# A minibinder against DNA polymerase III subunit chi

The surface that the binder covered on the chi subunit of alphaproteobacterial DNA polymerase III consisted mostly of loops, with the end of a helix and a little strand. It offered aromatic side chains, exposed backbone and some charge. The starting design, a helical protein of 91 residues, met it with helices 3 and 4 and the loop between them.

Target sequence: MTDISFYHLQRQSLNQALPKLLQKVLERGHRAVVITGNKEMMEELDQVLWSFDPASFLPHGSKGYKWADSQPVYISTEMENPNKADVLVLTDGCKMEDFDGFARVLEMFDGTDPEKVQAARERWTAYKSSGHTLTYWQQTEAGGWSQKAS

Starting design: MSKKEKKELKENVKRIKEFKKKQKEYVPQDTEEFKELMELLEEAKKDLEASRLFVKMIDAYIPPDEPEEELPEAYDSLAKPFLIKLKTFFQ

Modelled complex:
């Protein structure tokens, strides 16, 4: 049983919303692994994390670079946990059968795309029937997150 | 700039100089990316905040207890990340 939070993106893209969520993960003393659906998304997110705030630093690595195990945030296209993260971030509806070893899972999906919303509903049902604790977050007009009934 | 800040910059400049030396030893020098990185590292030697970002990056990417034989591959792997971050900082 794992705590799984679904993040329904409305006003922001993944690349606009995820950097701030990852900053909060690190501020709370946690480590994250982010799984993307393809190499292009991984490379784009990697660059975004370097550039989204010119004066700040969000330490991270991605598949293809050295020292995955030292990174507090790691991005990969494969279902792996080389940095011993306790937070798993799933994007693009990436499917995972086993969440063992994670304290939390963040399921991020594009809430403006009906196919992505339907795919997220199917994952929600599967995770619920597997006995996971689910929480649903919907993006507010101000860009924050509001919890809906689980 | 305070005396403490001047001392910090001087120490960070030493680390920037070493990184530049390692890049020239281990990374192909004939690319536009290499040339841009060398220019941005020279600018970072003059800017305390940029030098602080550099130190945070090097400390996060080169753990102090890693075997020396893996350092050449580390310096090659760091060229693009450092270029992106410093380029963004100096925009």
């Amino acid at each position: 049983m794992t705590d799984i939070s679904f993040y329904h993106l409305q006003r922001q893209s993944l690349n606009q919303a995820l950097p701030k969520l990852l900053q909060k993960v690190l501020e709370r003393g946690h480590r994250a692994v982010v799984i993307t659906g393809n190499k292009e998304m991984m490379e784009e997110l990697d660059q975004v994390l370097w550039s989204f705030d010119p004066a700040s630093f969000l330490p991270h690595g991605s598949k293809g670079y050295k020292w995955a195990d030292s990174q507090p945030v790691y991005i990969s296209t494969e279902m792996e946990n080389p940095n011993k993260a306790d937070v798993l971030v799933l994007t693009d509806g990436c499917k995972m059968e086993d969440f063992d070893g994670f304290a939390r899972v963040l399921e991020m999906f594009d809430g403006t795309d009906p196919e992505k919303v339907q795919a997220a509903r199917e994952r929600w049902t599967a995770y619920k029937s597997s006995g996971h604790t689910l929480t649903y977050w919907q993006q507010t007009e101000a860009g924050g997150w509001s919890q809906k009934a689980s | 700039m305070s005396k403490k800040e001047k001392k910090e910059l001087k120490e960070n400049v030493k680390r920037i100089k070493e990184f530049k030396k390692k890049q020239k030893e281990y990374v192909p020098q004939d690319t536009e990316e290499f040339k841009e990185l060398m220019e941005l590292l020279e600018e970072a030697k003059k800017d305390l905040e940029a030098s602080r970002l550099f130190v945070k990056m090097i400390d996060a990417y080169i753990p102090p207890d890693e075997p020396e034989e893996e350092l050449p591959e580390a310096y090659d792997s760091l060229a693009k990340p450092f270029l992106i971050k410093l380029k963004t900082f100096f925009q």

All structures and binding effects here came from computation rather than measurement. Each trial was compared with the best design up to that point, called the reference.

## Helix 4 and the target's K66 and W67

Trial 1 made the change K80N in helix 4, where the lysine had no lasting contact with the target. The predicted effect was negative. The variant could not be placed reliably on the target, which the contacts did not explain.

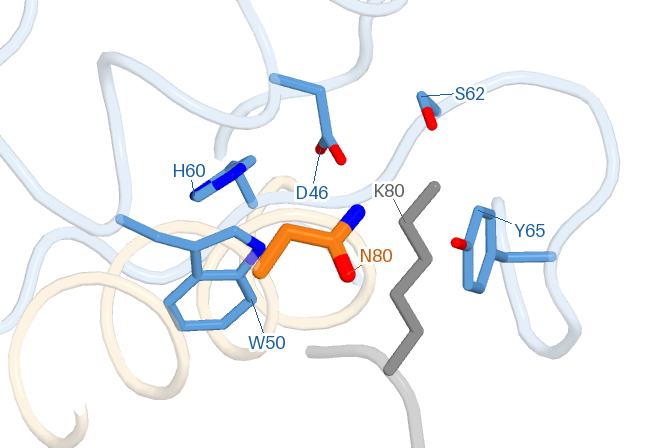
K80N overlaid on the reference pose near target W50 and Y65, with the old side chain gray, the new one orange and target residues blue. These views use one predicted model apiece and draw its polar contacts as dashes; only those that persist from model to model count as bonds in the text.

Trial 2 combined K56A in helix 3 with A74L in helix 4. The lysine had rested against target F57, and the alanine against target W67. By the model, this design was more likely to bind, and it became the reference. A56 only grazed F57, while L74 kept the contact with W67. Binder Y61 gained contacts with target P59 and H60, binder F82 reached target W50, and binder P63 left W67. Leucine may have covered the tryptophan ring more fully, but neither change could be credited alone.

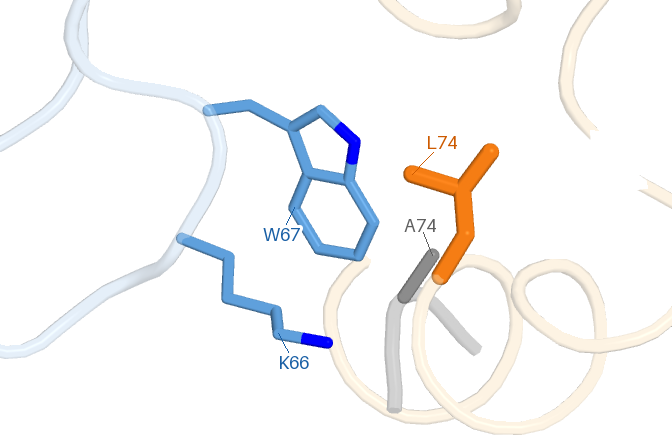
A74L beside target K66 and W67.

In trial 3, E73I replaced a helix 4 glutamate that lay against target K66 and formed a salt bridge with it. The predicted effect was strongly negative, and no dependable binding pose emerged. Losing the charge that paired with the lysine was a likely cause.

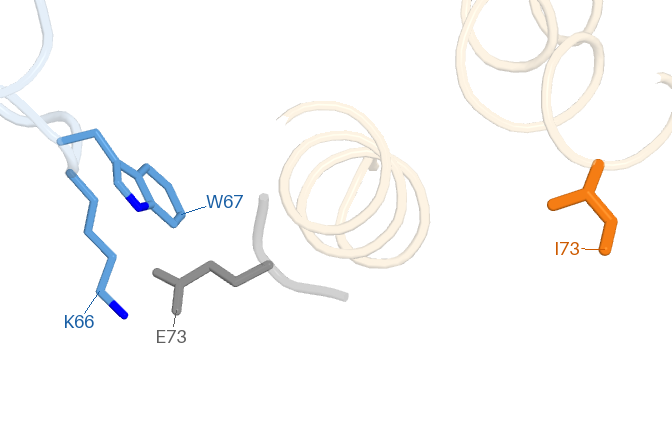
E73I overlaid on the reference pose, with target K66 and W67.

Trial 4 tried L74W, at the leucine touching target W67. The model rated this variant much less likely to bind and found no convincing placement for it. A second tryptophan may have fitted poorly in the space beside the first.

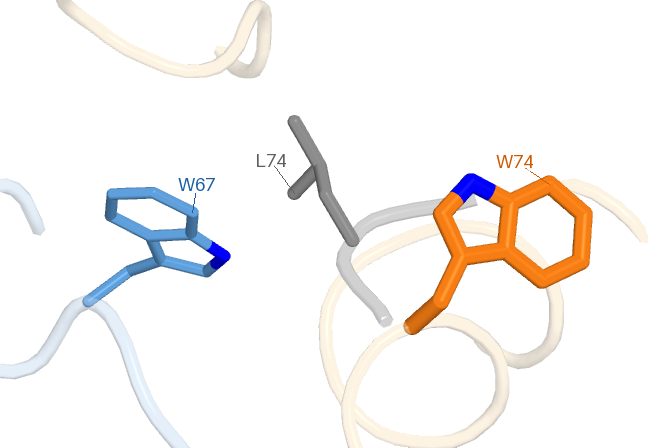
L74W next to target W67.

## Helix 4 and the target's W50

Trial 5 introduced K85P. This lysine lay against target W50 and hydrogen-bonded to the backbone of target W50, D53 and S56. The predicted effect was negative and large, with no trustworthy pose. Proline could not supply the amino group that lysine offers to backbone carbonyls, and it may also have distorted helix 4.

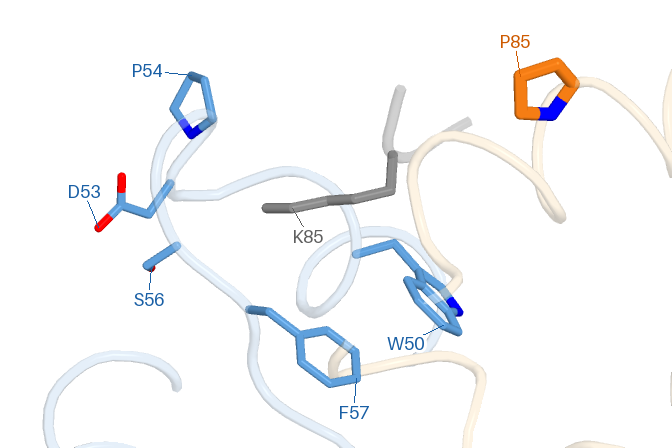
K85P overlaid on the reference pose, with target W50, D53, S56 and F57.

Trial 6 paired E73Q, at the salt bridge to target K66, with F82N, at a ring touching target W50. By the model, binding became far less likely, and the binder's position was uncertain. Glutamine kept the shape of glutamate without its charge, while asparagine gave up an aromatic surface. Either loss could have been responsible.

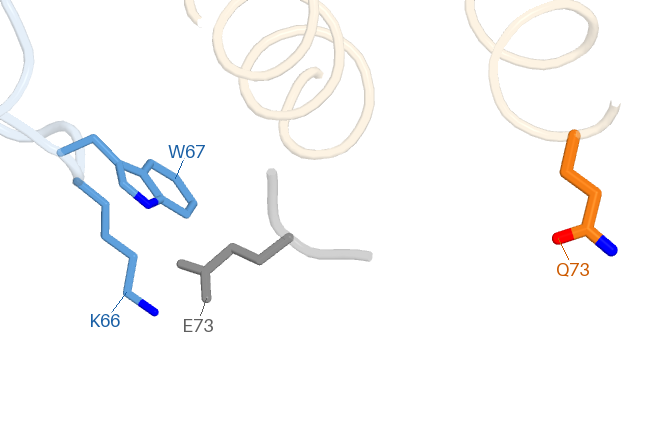
E73Q overlaid on the reference pose, with target K66 and W67.

The change in trial 7 was I84K, at an isoleucine that only brushed target Q47 and W50. A strongly negative effect was predicted, and no reliable complex was obtained. Such light contact hardly explained the result, though a charge may have been unwelcome beside the tryptophan.

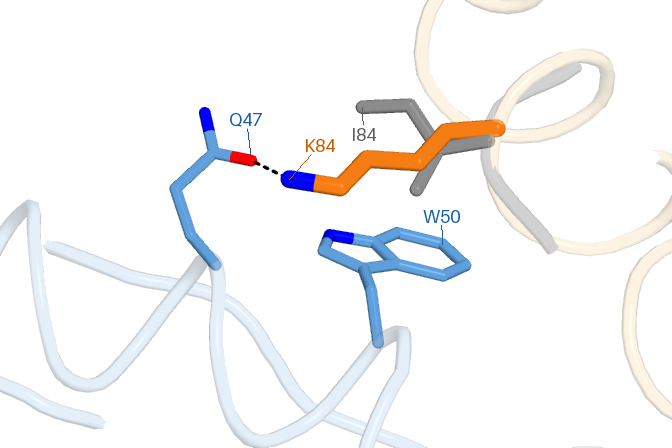
I84K near target Q47 and W50.

## Helices 2 and 3

Trial 8 made K45M in helix 2, where the lysine had no persistent contact with the target. This design was far more likely to bind, by the model, and took over as the reference. The methionine made no regular target contact either, although binder A56 now settled against target F57. The contacts did not account for so large a gain; the methionine may have acted indirectly, by steadying the binder's fold.

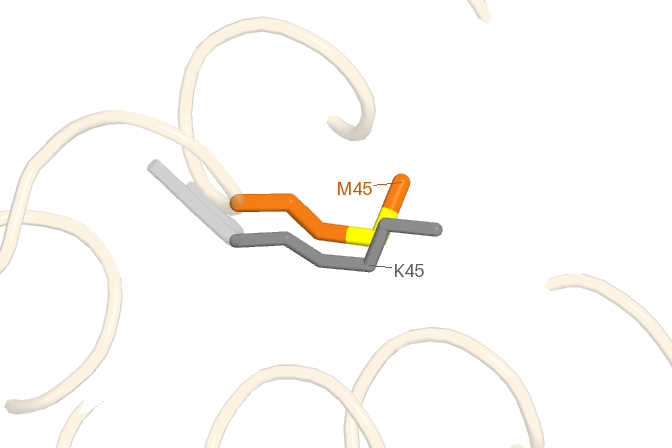
K45M, with no target residue close enough to be drawn.

Trial 9 changed helix 3 with both M57I and Y61I. The methionine had touched target F57. The tyrosine had nestled among target W50, F57, P59, H60 and Q71, with a hydrogen bond to the H60 backbone. The predicted effect was sharply negative, leaving no credible pose. Isoleucine lacked both tyrosine's hydroxyl and methionine's flexible reach, but the two changes were not tested apart.

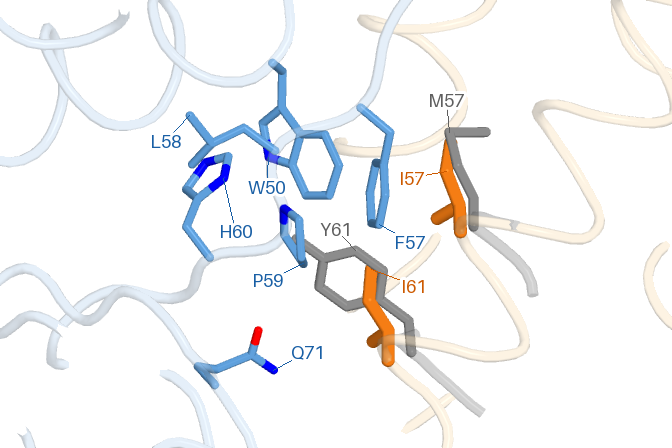
Y61I and M57I among target W50, F57, P59, H60 and Q71.

## Around the target's W67

Trial 10 returned to the leucine against target W67 with L74I. The model made binding much less likely and could not position the binder with confidence. The two side chains were equal in size, so shape was the probable issue: isoleucine branches closer to the backbone and suits a helix less well.

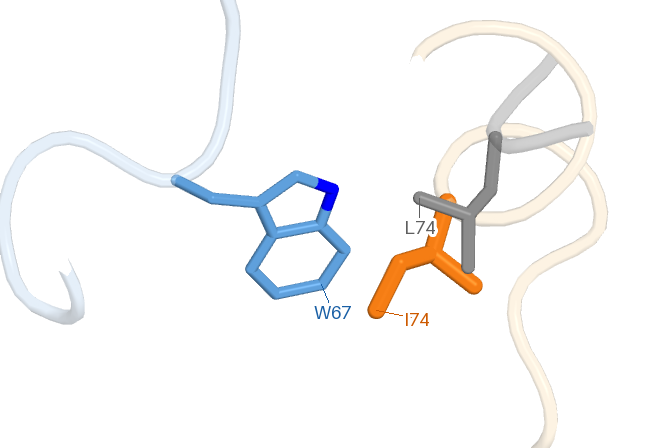
L74I next to target W67.

In trial 11, E66F replaced a glutamate in the binder's loop that both touched target W67 and hydrogen-bonded to it. The predicted effect was positive, and this design became the reference. F66 lay against W67, while binder E70 gained both a contact and a hydrogen bond with that tryptophan. Binder S77 also formed a hydrogen bond to target Y65. The likely advantage was that W67 gained an aromatic neighbor and still had a polar partner.

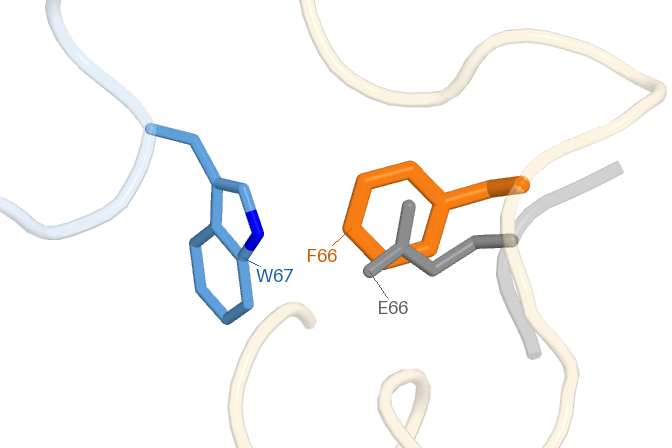
E66F beside target W67.

Trial 12 combined L74E and P81K in helix 4, where the leucine touched target W67 and the proline touched target W50. By the model, the pair left the design much less likely to bind. K81 still met W50, but E74 only skimmed target K66 and W67. Binder E70 gained contact with K66 but lost its hydrogen bond to W67, binder E73 left W67, and binder Y61 left target P59. Charged groups probably covered the tryptophans poorly, though the share due to each change was unknown.

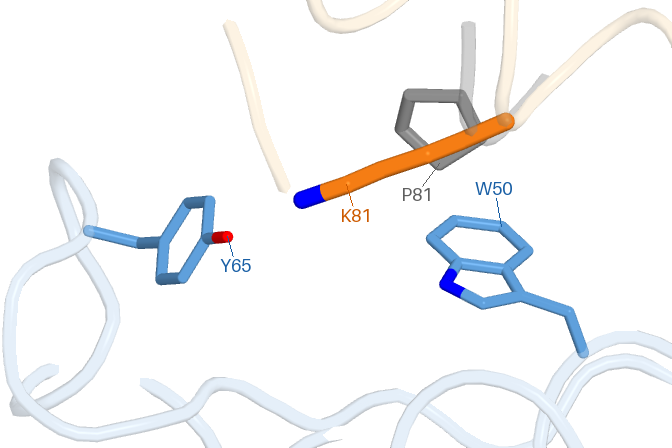
P81K near target W50 and Y65.

## The target's F57 and the other aromatic rings

Trial 13 made L53E in helix 3, at a leucine resting on target S56 and F57. The predicted effect was strongly negative. E53 made only faint contact with target A55, S56 and F57. Binder A56 no longer lay against F57, nor binder E70 against target W67, and binder S77 lost its hydrogen bond to target Y65. A carboxylate was probably a poor cover for the phenylalanine, and the loosening appeared to spread across the interface.

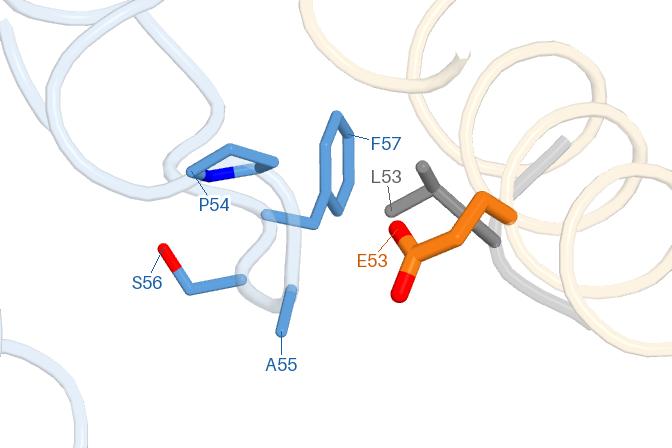
L53E facing target A55, S56 and F57.

Trial 14 tested L74F, again at the leucine against target W67. Binding was far less likely, by the model. F74 still touched W67, and binder K85 gained contact with target F57, but binder E70 lost both its contact and its hydrogen bond with W67. The ring may have crowded out that glutamate. Together with the other changes here, this suggested a site that suited leucine's particular shape.

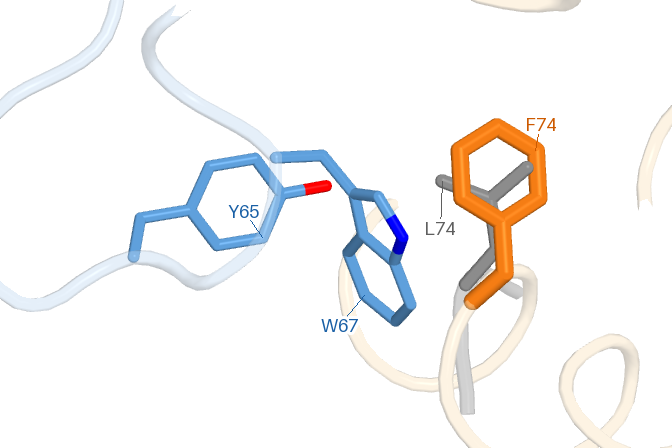
L74F beside target Y65 and W67.

Trial 15 joined A56F, at the alanine against target F57, with K85L, at the lysine that touched target W50 and bonded to the backbone of target W50, D53 and S56. The model predicted a large negative effect and gave no reliable pose. Like proline, leucine could not make the lysine's hydrogen bonds, although crowding by the new phenylalanine was also possible.

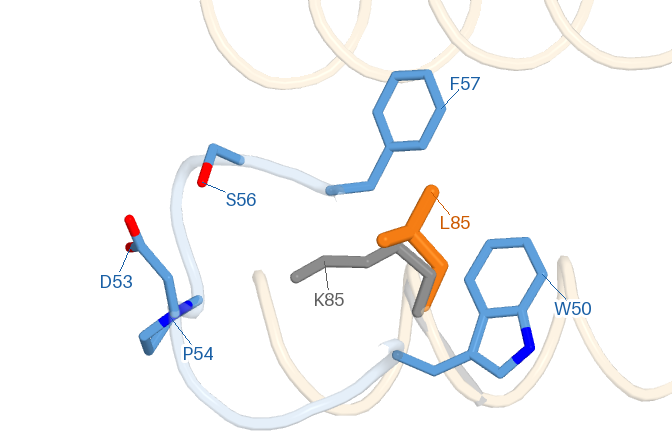
K85L overlaid on the reference pose, with target W50, D53, S56 and F57.

## The interface as a whole

The best design was the one from trial 11, carrying K45M, K56A, E66F and A74L. By the model it was far more likely to bind than the starting design, and its interface was predicted with confidence.

Final design: MSKKEKKELKENVKRIKEFKKKQKEYVPQDTEEFKELMELLEEAMKDLEASRLFVAMIDAYIPPDFPEEELPELYDSLAKPFLIKLKTFFQ

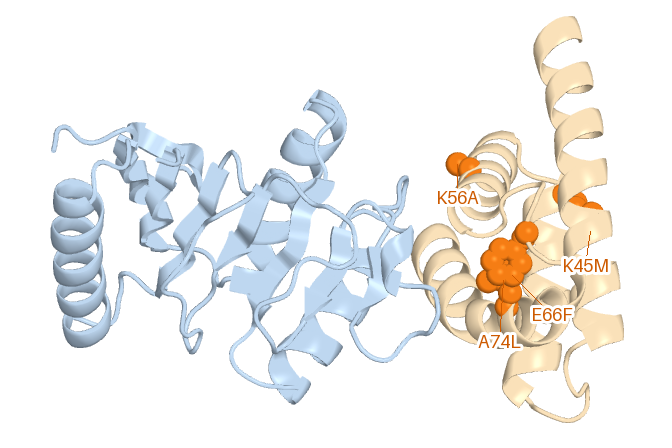
The final complex, with the target pale blue, the binder pale orange and side chains that differ from the start as orange spheres.

The predictions favored close-fitting, largely nonpolar cover for the target's aromatic rings. Target F57 was met by binder L53, A56, M57, A60 and Y61, and target W50 by binder Y61, P81, F82 and K85. Beside target W67, the preferred side chains were phenylalanine at binder position 66 and leucine at 74. Away from the target, methionine was favored over lysine at binder position 45.

The favored design also kept well-placed polar groups. Binder E70 and E73 formed salt bridges with target K66, and E70 hydrogen-bonded to W67. Binder K85 and Y61 bonded to the target's backbone, and binder S77 to target Y65.

The predictions argued against putting a charge at binder position 53 or 84, removing the charge at 73, or replacing K80 with asparagine or K85 with proline. They also disfavored aromatic rings or isoleucine at 74. The cases for keeping binder M57, Y61, P81 and F82, and a small side chain at 56, were less certain because they rested on paired changes.